User: The target is a bacterial bifunctional deaminase-reductase C-terminal domain-containing protein.

Target sequence: MPQVILHNAVSLDGRIDWITLDTGVFYGLASRWKEDATLAGSDTILNSPEDVPPEDDRAFEPPQRDPGDTRPLLVIPDSRGRVRSWHFLRQQPYWRDVLALCSRATPKTYLDYLKERHIDCIVAGNDSVCLRAALEELNVRYGINVVRVDSGGMLNGVLLRESLVDEVSLLVYPSLVGGTTPRSIFRATDLTTSEGVIPLRLVHFEKLEGNVFWLRYHVLKQGVIGEPDLP

Starting binder: MTYREEFLEKKMRFFARLLERLRRARRRGDDRGVPRALNRIAMLLKMLARVFGPEEIAEFFEEFADEFGAEFFR

Backbone model:
């Protein structure tokens, strides 16, 4: 299993919206993990404000692979087959190449679309992408040991609830956003007991310029050991 | 070096690799390689302008010019 790191910016009240992000700092900090893959949610990709140009002949050419290219692989789970900007994504300076995660329910026409463009795909899970199986295959087939998640709260929530996350890295911005809608790094169904609470251990903290605070937590993955609280 | 400068340095090293790929493709007459390299350079320059702007890029090169060599920016 690869090491999986969440890296997000939040307001002091834990919101992910209305933050004026210093992207140079954000990605400068992120690069310190030297991740082998960047895992991004399909909604994050589809909601990007970038104007995606139309495809040309290059979209259908086999990618040039450079053994000296140390940039991460961009990995996107897309069970529904919604992402159509792969030609644009593979041209970005951030990633050496792209890879789709699909399920057995992903339309065959989408799998054909990917194949025509020489986009690698992992099929894992039935109705939706099985992230545990996909991460195992990334490790075994692609040598992926470190994954950094660049996504919003939905993908983070799935990874957290499946105990797939090893580290949580937060840039805490000096602002309060407020609001009643769930705009956090961790979107999932409400707990009904405390057993689902995910304990963390602080491993680094640093005040950055602009009153931004950088926090790194390791996720304490619970074994089957019972609570020792009976004295 | 600051976290922003670390990111910029990594991208400038990638820029140098793209320039070398462009030079090799031109020497070989590689009809597919030349426009591919130029497009990657264009995308990289667009990102650099968005994230850093020309003043910060200029300051970086003034501070770290010897590490990248003068040929890099001819």
């Amino acid at each position: 299993m690869p090491q999986v790191i969440l890296h997000n910016a939040v307001s002091l009240d834990g919101r992910i919206d209305w933050i004026t992000l210093d992207t140079g700092v954000f990605y400068g900090l992120a690069s310190r993990w030297k991740e082998d893959a960047t895992l991004a949610g399909s909604d994050t990709i589809l909601n990007s404000p970038e104007d995606v140009p139309p495809e040309d002949d290059r979209a259908f050419e086999p990618p040039q692979r450079d053994p000296g290219d140390t940039r991460p692989l961009l990995v996107i789970p897309d069970s529904r087959g919604r992402v159509r900007s792969w030609h644009f994504l593979r041209q970005q300076p951030y990633w050496r190449d792209v890879l789709a995660l699909c399920s057995r329910a992903t339309p065959k026409t989408y799998l054909d679309y990917l194949k025509e463009r020489h986009i690698d795909c992992i099929v894992a899970g039935n109705d939706s992408v099985c992230l545990r199986a996909a991460l195992e295959e990334l490790n075994v087939r692609y040598g992926i040991n470190v994954v950094r998640v660049d996504s919003g709260g939905m993908l983070n929530g799935v990874l957290l609830r499946e105990s797939l996350v090893d580290e949580v890295s937060l840039l805490v911005y000096p602002s309060l956003v407020g609001g009643t809608t769930p705009r956090s790094i961790f979107r999932a169904t409400d707990l009904t007991t405390s057993e689902g609470v995910i304990p963390l251990r602080l491993v680094h903290f640093e005040k950055l310029e602009g009153n931004v605070f950088w926090l790194r937590y390791h996720v304490l993955k619970q074994g089957v050991i019972g609570e020792p609280d009976l004295p | 070096m600051t976290y922003r400068e670390e990111f910029l340095e990594k991208k400038m090293r990638f820029f140098a690799r793209l320039l070398e790929r462009l030079r090799r493709a031109r020497r070989r007459g590689d009809d597919r390689g030349v426009p591919r390299a130029l497009n990657r350079i264009a995308m990289l320059l667009k990102m650099l302008a968005r994230v850093f702007g020309p003043e910060e890029i200029a300051e970086f090169f003034e501070e770290f010019a010897d590490e990248f060599g003068a040929e890099f920016f001819r």

Model: All structures and binding effects here are computational estimates, with no experimental test behind them.

User: What do Lys10→Leu, Arg17→Lys and Arg32→Lys do to the binder?

Model: They are predicted to impair binding, and are dropped. Originally, Lys10 hydrogen-bonds to the backbone of target Ser31, Arg17 grazes target Asp66 and Asp69, and binder Arg32 pairs with target Glu61. Leucine cannot make that hydrogen bond, but the variant has no reliable pose, leaving the cause open.

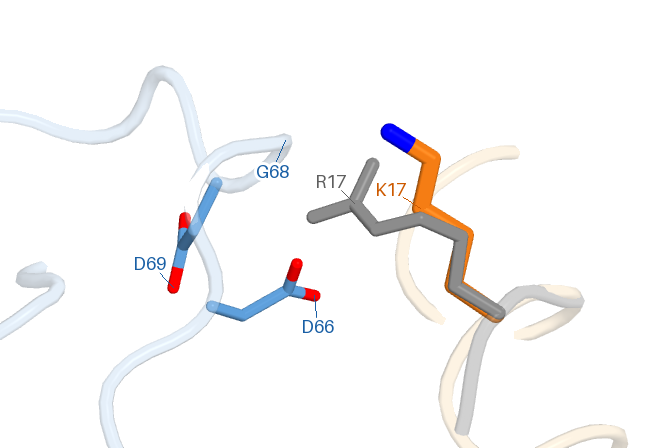
Arg17→Lys near Asp66, Gly68 and Asp69, with the old side chain gray, the new one orange and target residues blue. Each close-up shows one of several predicted models, with close polar atoms joined by dashes; a bond that most other predictions lack is treated as absent in the text.

User: What about Lys10→Asn, Lys11→Gln and Arg50→Lys?

Model: Predicted binding is essentially unchanged, so the starting design stays. Positions 10 and 11 lose backbone hydrogen bonds to target Ser31 and Pro93, which suggests these are dispensable. Lys50 preserves the salt bridge with target Glu50.

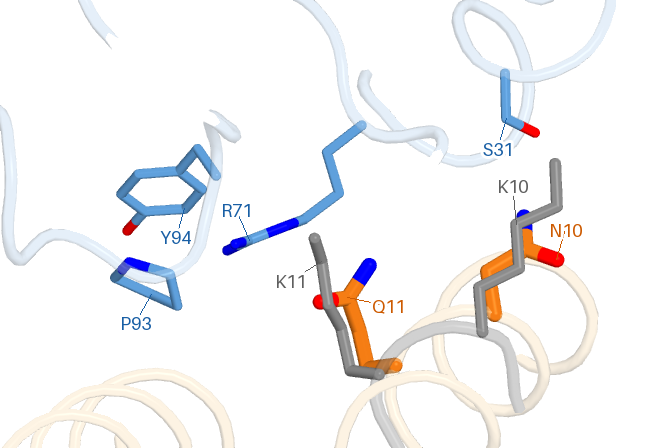
Lys11→Gln and Lys10→Asn with target Ser31, Arg71, Pro93 and Tyr94.

User: And Tyr3→Phe with Arg4→Tyr?

Model: This design is far inferior by the score and cannot be placed confidently. In the starting binder's first helix, Tyr3 lies against target Leu29, Arg32 and Leu208 and hydrogen-bonds to Glu206, while Arg4 forms a salt bridge with target Asp22. The substitutions remove both the hydroxyl and the charge.

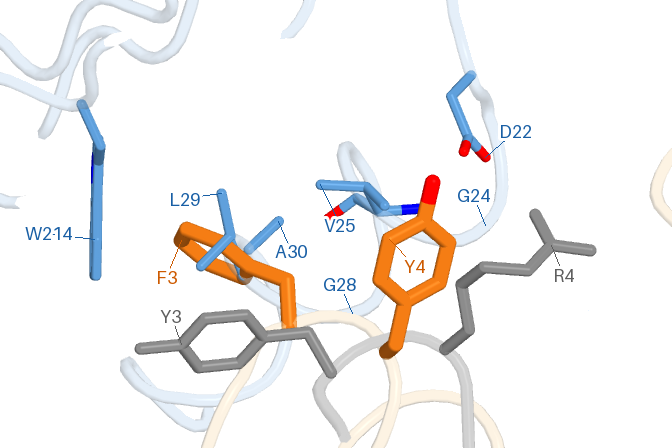
Tyr3→Phe and Arg4→Tyr overlaid on the earlier pose, near target Asp22, Val25 and Leu29.

User: How do Arg36→Lys and Asn39→Asp fare in the second helix?

Model: Predicted binding is reduced, with no dependable pose. Arg36 originally bonds to target Glu61 and Gln64, and Asn39 to target Gln91. Lysine may not bridge both partners, and aspartate cannot donate a hydrogen bond.

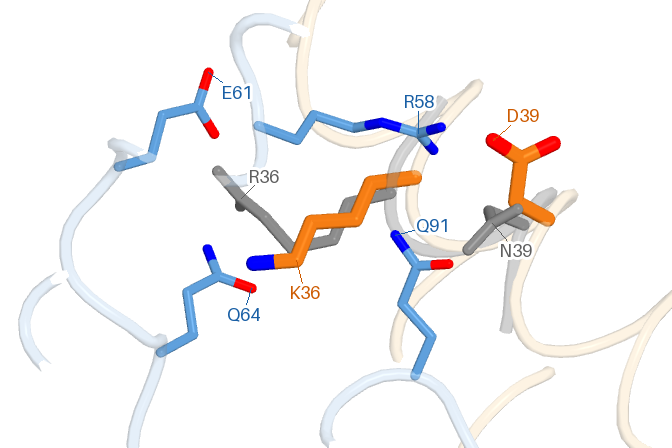
Arg36→Lys and Asn39→Asp overlaid on the earlier pose, with target Arg58, Glu61, Gln64 and Gln91.

User: What happens with Tyr3→Trp and Lys10→Gln?

Model: The result is a much poorer predicted binder whose placement is uncertain. Since a design with another amide at position 10 holds up, suspicion falls on tryptophan, perhaps too bulky beside target Leu29 and Leu208.

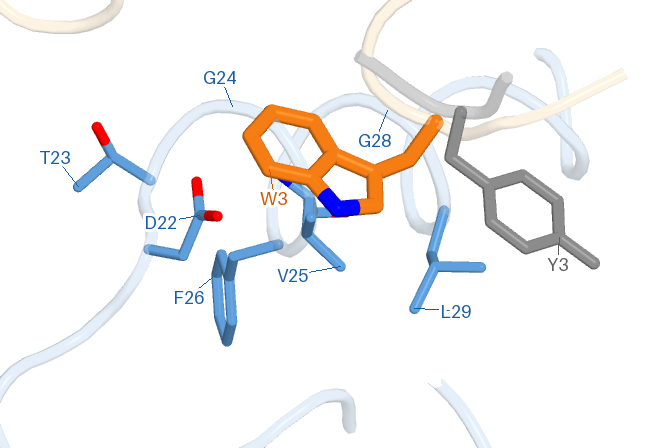
Tyr3→Trp overlaid on the earlier pose, near target Val25, Gly28 and Leu29.

User: And Arg17→Leu with Arg40→Gln?

Model: The pair is predicted to improve binding, and gives the best design so far. Leu17 rests on the target loop at Asp66, Gly68 and Asp69, which arginine only skimmed. Gln40 removes a positive charge near target Arg71, plausibly easing repulsion. Binder Arg21 gains a salt bridge to Asp69 but nears Arg71, and Asn39 loses its hydrogen bond.

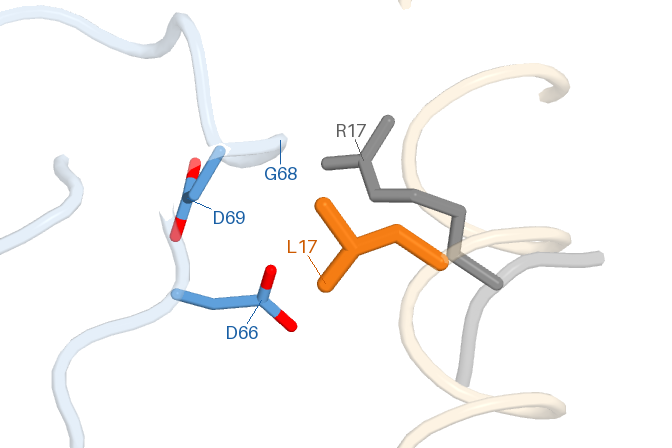
Arg17→Leu beside target Asp66, Gly68 and Asp69.

User: On that background, what do Arg4→Gln and Leu44→Tyr do?

Model: Predicted binding is greatly reduced, and no convincing pose emerges. Glutamine gives up the charge pairing with target Asp22, while tyrosine may crowd target Pro93, where Leu44 sits. Either could be responsible.

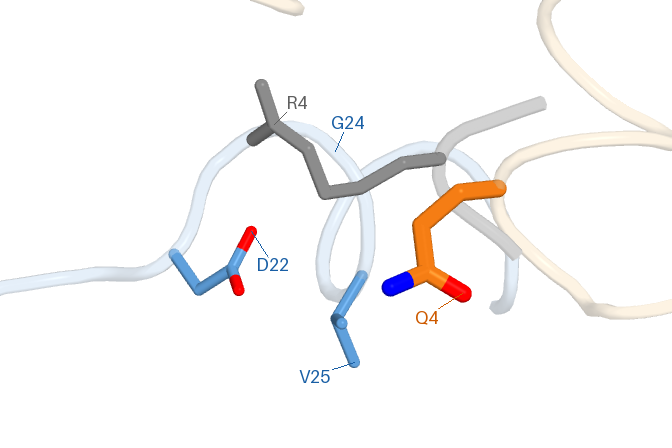
Arg4→Gln with target Asp22, Gly24 and Val25.

User: What about binder Arg32→Tyr and Met43→Leu?

Model: They make a poorer predicted binder. Tyr32 still touches target Glu61, but without a salt bridge. Leu43 settles against target Gln91, where methionine brushed Gln91 through Pro93. The lost charge pair is a plausible cause.

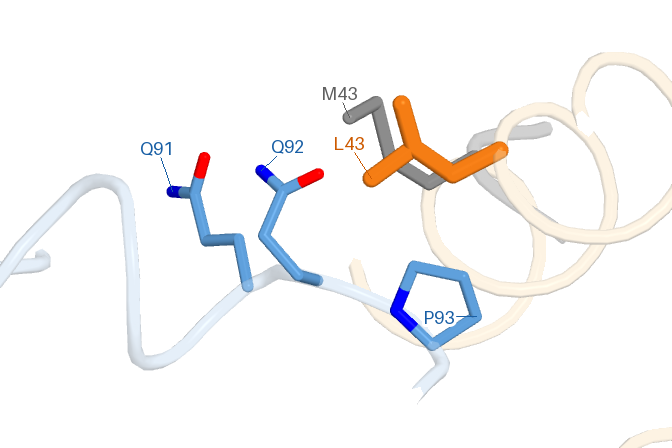
Met43→Leu beside target Gln91, Gln92 and Pro93.

User: And Phe14→Ile, Asn39→Ser and Gln40→Lys?

Model: The design is inferior by the score. Ile14 keeps contact with target Arg71 and adds Pro93, while Ser39 only grazes target Arg58. Lys40 returns a positive charge to the vicinity of Arg71, and Leu17 shifts from its loop contacts onto Arg71. Both changes may contribute.

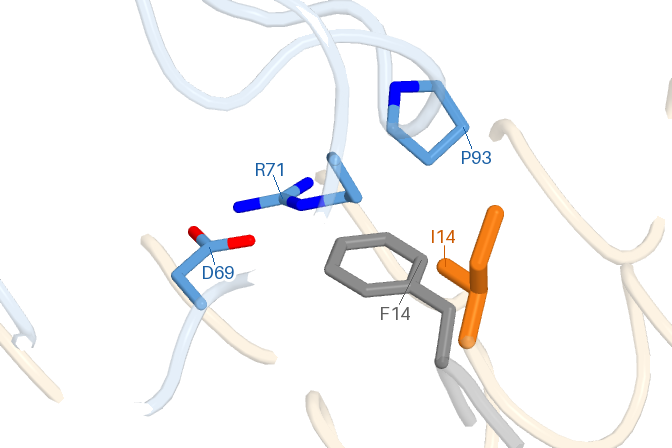
Phe14→Ile with target Asp69, Arg71 and Pro93.

User: How do Glu6→Asp, Phe7→Tyr and Leu17→Ile compare?

Model: They are predicted to impair binding severely, leaving no trustworthy pose. Aspartate may be too short for Glu6's salt bridge with target Arg32. Tyrosine adds a hydroxyl where Phe7 meets target Tyr27, and isoleucine branches differently against the target's Asp69 loop.

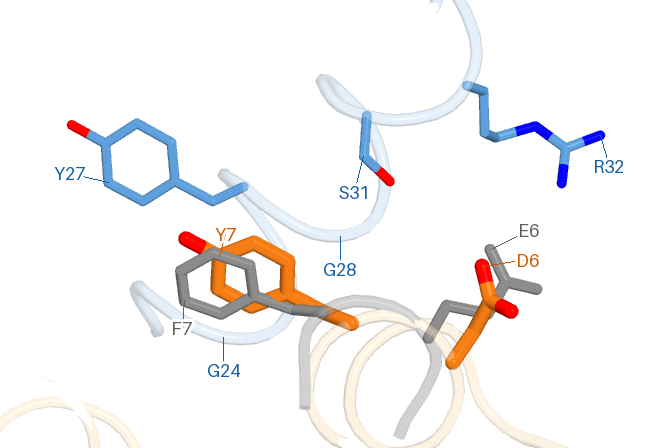
Phe7→Tyr and Glu6→Asp near target Tyr27, Gly28 and Arg32.

User: What about Tyr3→Trp, Phe7→Asn and Phe14→Gln?

Model: This is a far poorer predicted binder, with an unresolved pose. Besides enlarging position 3, it puts polar amides in place of the rings lying on target Tyr27 and Arg71, probably sacrificing packing.

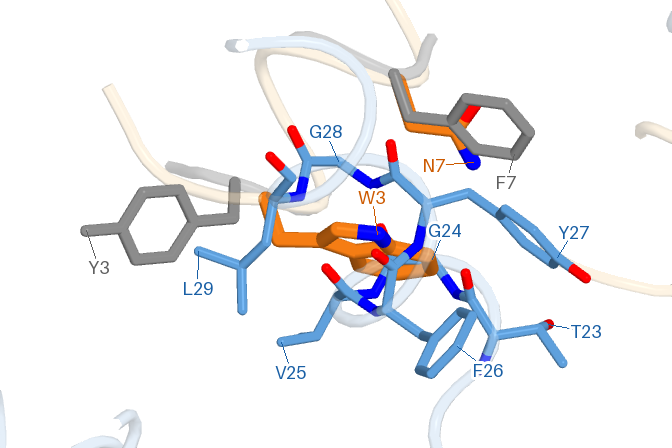
Tyr3→Trp and Phe7→Asn overlaid on the earlier pose, along target Thr23 to Leu29.

User: And Lys11→Thr, Pro35→Glu and Asn39→Thr?

Model: Predicted binding is greatly improved, making this the best design so far. Binder Glu35 forms a salt bridge with target Arg58, where proline had no lasting contact. Thr39 hydrogen-bonds to Arg58 and rests on target Gln91, both previously just brushed, while Thr11 leaves the interface. Engaging Arg58 probably helps, and replacing proline may steady the helix.

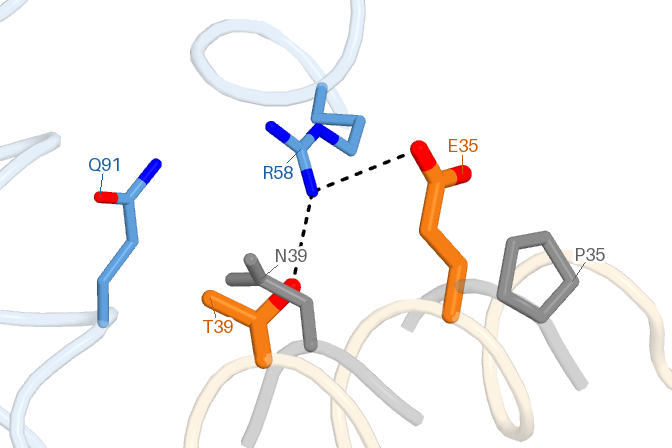
Asn39→Thr and Pro35→Glu with target Arg58 and Gln91.

User: From there, what do Leu18→Gln, Gln40→Trp and Met43→Trp do?

Model: Predicted binding is sharply reduced, without a credible pose. In the best design so far, Leu18 is marginal, but Gln40 hydrogen-bonds to target Arg71 and the backbone of Arg90 and Gln92, and Met43 lies on target Pro93. Two tryptophans may disrupt that network and overfill the site.

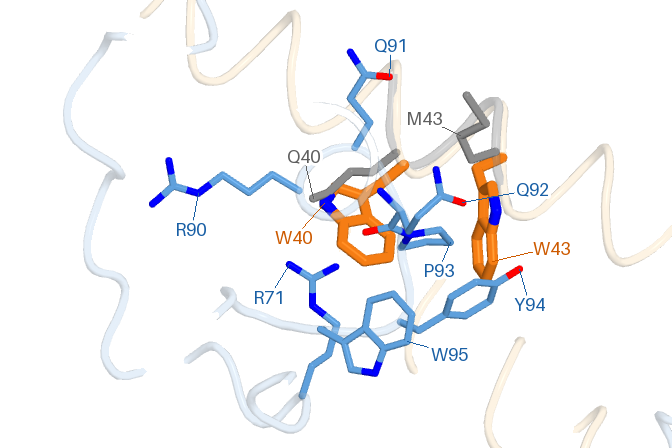
Gln40→Trp and Met43→Trp overlaid on the earlier pose, near target Arg71 and Arg90 to Trp95.

User: What about Tyr3→Arg, Leu18→Met and Gln40→Val?

Model: The design is far inferior by the score, and its position is undetermined. Valine cannot make Gln40's side-chain hydrogen bonds, and arginine brings charge to the hydrophobic patch at target Val25, Leu29 and Leu208.

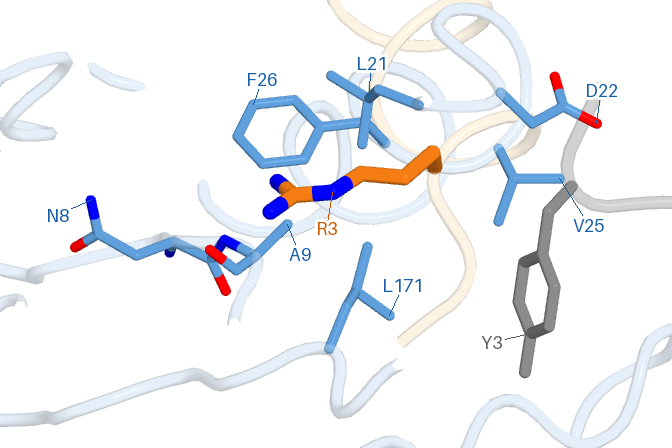
Tyr3→Arg overlaid on the earlier pose, near target Asp22, Val25 and Phe26.

User: And Arg4→Thr, Glu6→His and Arg24→Tyr?

Model: They are predicted to impair binding heavily, with no reliable placement. The original residues form salt bridges with target Asp22, Arg32 and Asp66, respectively, so losing all three is a likely explanation.

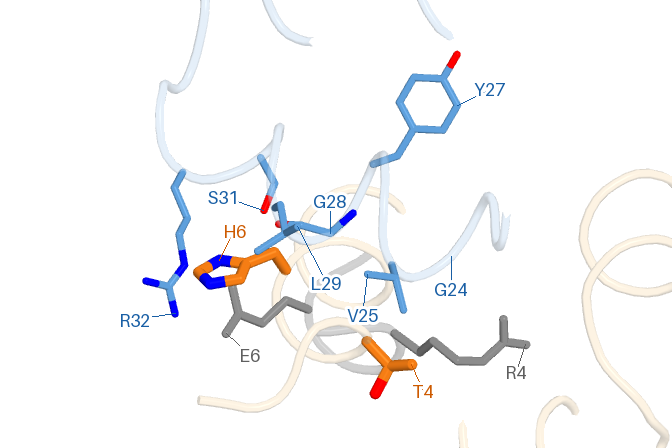
Glu6→His and Arg4→Thr overlaid on the earlier pose, near target Gly24, Val25 and Arg32.

User: How do Arg21→Gln, Glu35→Gln and Met43→Tyr fare?

Model: The design is superior by the score and becomes the best design so far. Tyr43 extends methionine's contact with target Pro93 to Phe88, Gln91 and Gln92. Gln21 trades salt bridges for hydrogen bonds to target Asp66 and Asp69, removing a like charge near Arg71, although binder Arg36 now approaches it. Gln35 still lies against target Arg58, so that salt bridge appears optional. The broader packing may drive the gain, but no design isolates it.

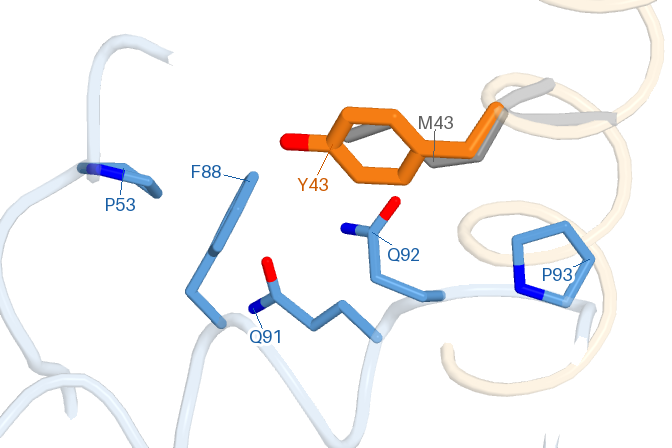
Met43→Tyr with target Pro53, Phe88, Gln91, Gln92 and Pro93.

User: What do Met1→Lys, Asp31→Arg and Ala58→Arg add to that binder?

Model: Predicted binding is about the same, and they are not kept. None of these positions makes sustained contact with the target before or after.

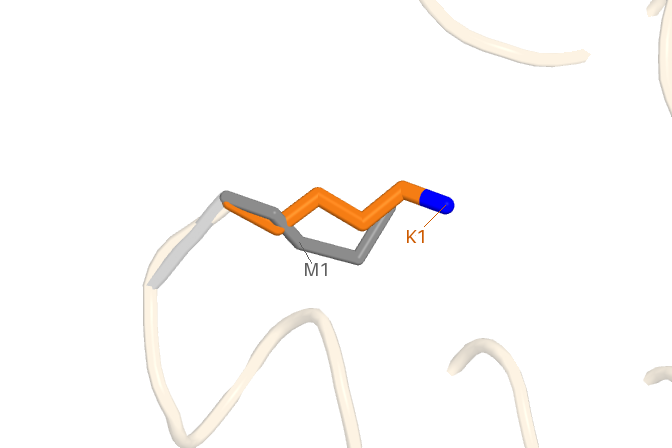
Met1→Lys, with no target residue near enough to draw.

User: And Tyr3→Pro, Arg13→Glu and Arg27→Gln?

Model: Predicted binding is effectively unchanged, so these are also set aside. Positions 13 and 27 make no steady target contact. Pro3 keeps target Val25 and Leu29 but loses Arg32, Leu208 and the Glu206 hydrogen bond, and binder Lys10 loses a salt bridge to target Glu35. Tyrosine's extra contacts therefore seem nonessential, and their loss alone is unlikely to explain the earlier setbacks at position 3.

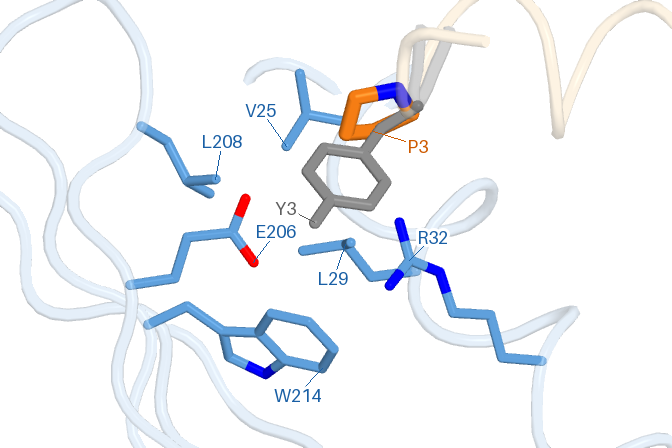
Tyr3→Pro with target Val25, Leu29, Arg32, Glu206, Leu208 and Trp214.

User: Which design is best overall?

Model: The one carrying Lys11→Thr, Arg17→Leu, Arg21→Gln, Pro35→Gln, Asn39→Thr, Arg40→Gln and Met43→Tyr. It is a far better predicted binder than the start, with a confidently modelled interface.

Final binder: MTYREEFLEKTMRFFALLLEQLRRARRRGDDRGVQRALTQIAYLLKMLARVFGPEEIAEFFEEFADEFGAEFFR

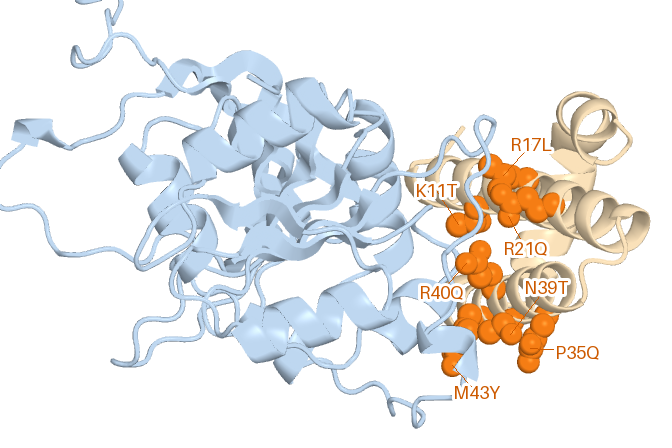
The final complex, with the target pale blue, the binder pale orange and side chains differing from the start as orange spheres.

User: What does this target want from a binder?

Model: On the first helix, the predictions favor Arg4 and Glu6 opposite target Asp22 and Arg32, phenylalanines at 7 and 14 against target Tyr27 and Arg71, and Leu17 and Gln21 on the target's Asp69 loop. Position 3 accepts tyrosine or proline against target Val25 and Leu29.

On the second helix, they favor Arg32 pairing with target Glu61, glutamine or glutamate at 35 and Thr39 against target Arg58, hydrogen-bonding Gln40 by target Arg71, and Tyr43 and Leu44 over target Pro93.

They disfavor positive charge at 40, tryptophan at 3, 40 or 43, and giving up the salt bridges at 4, 6 and 32. Since substitutions always come in groups, each single-position preference remains an inference.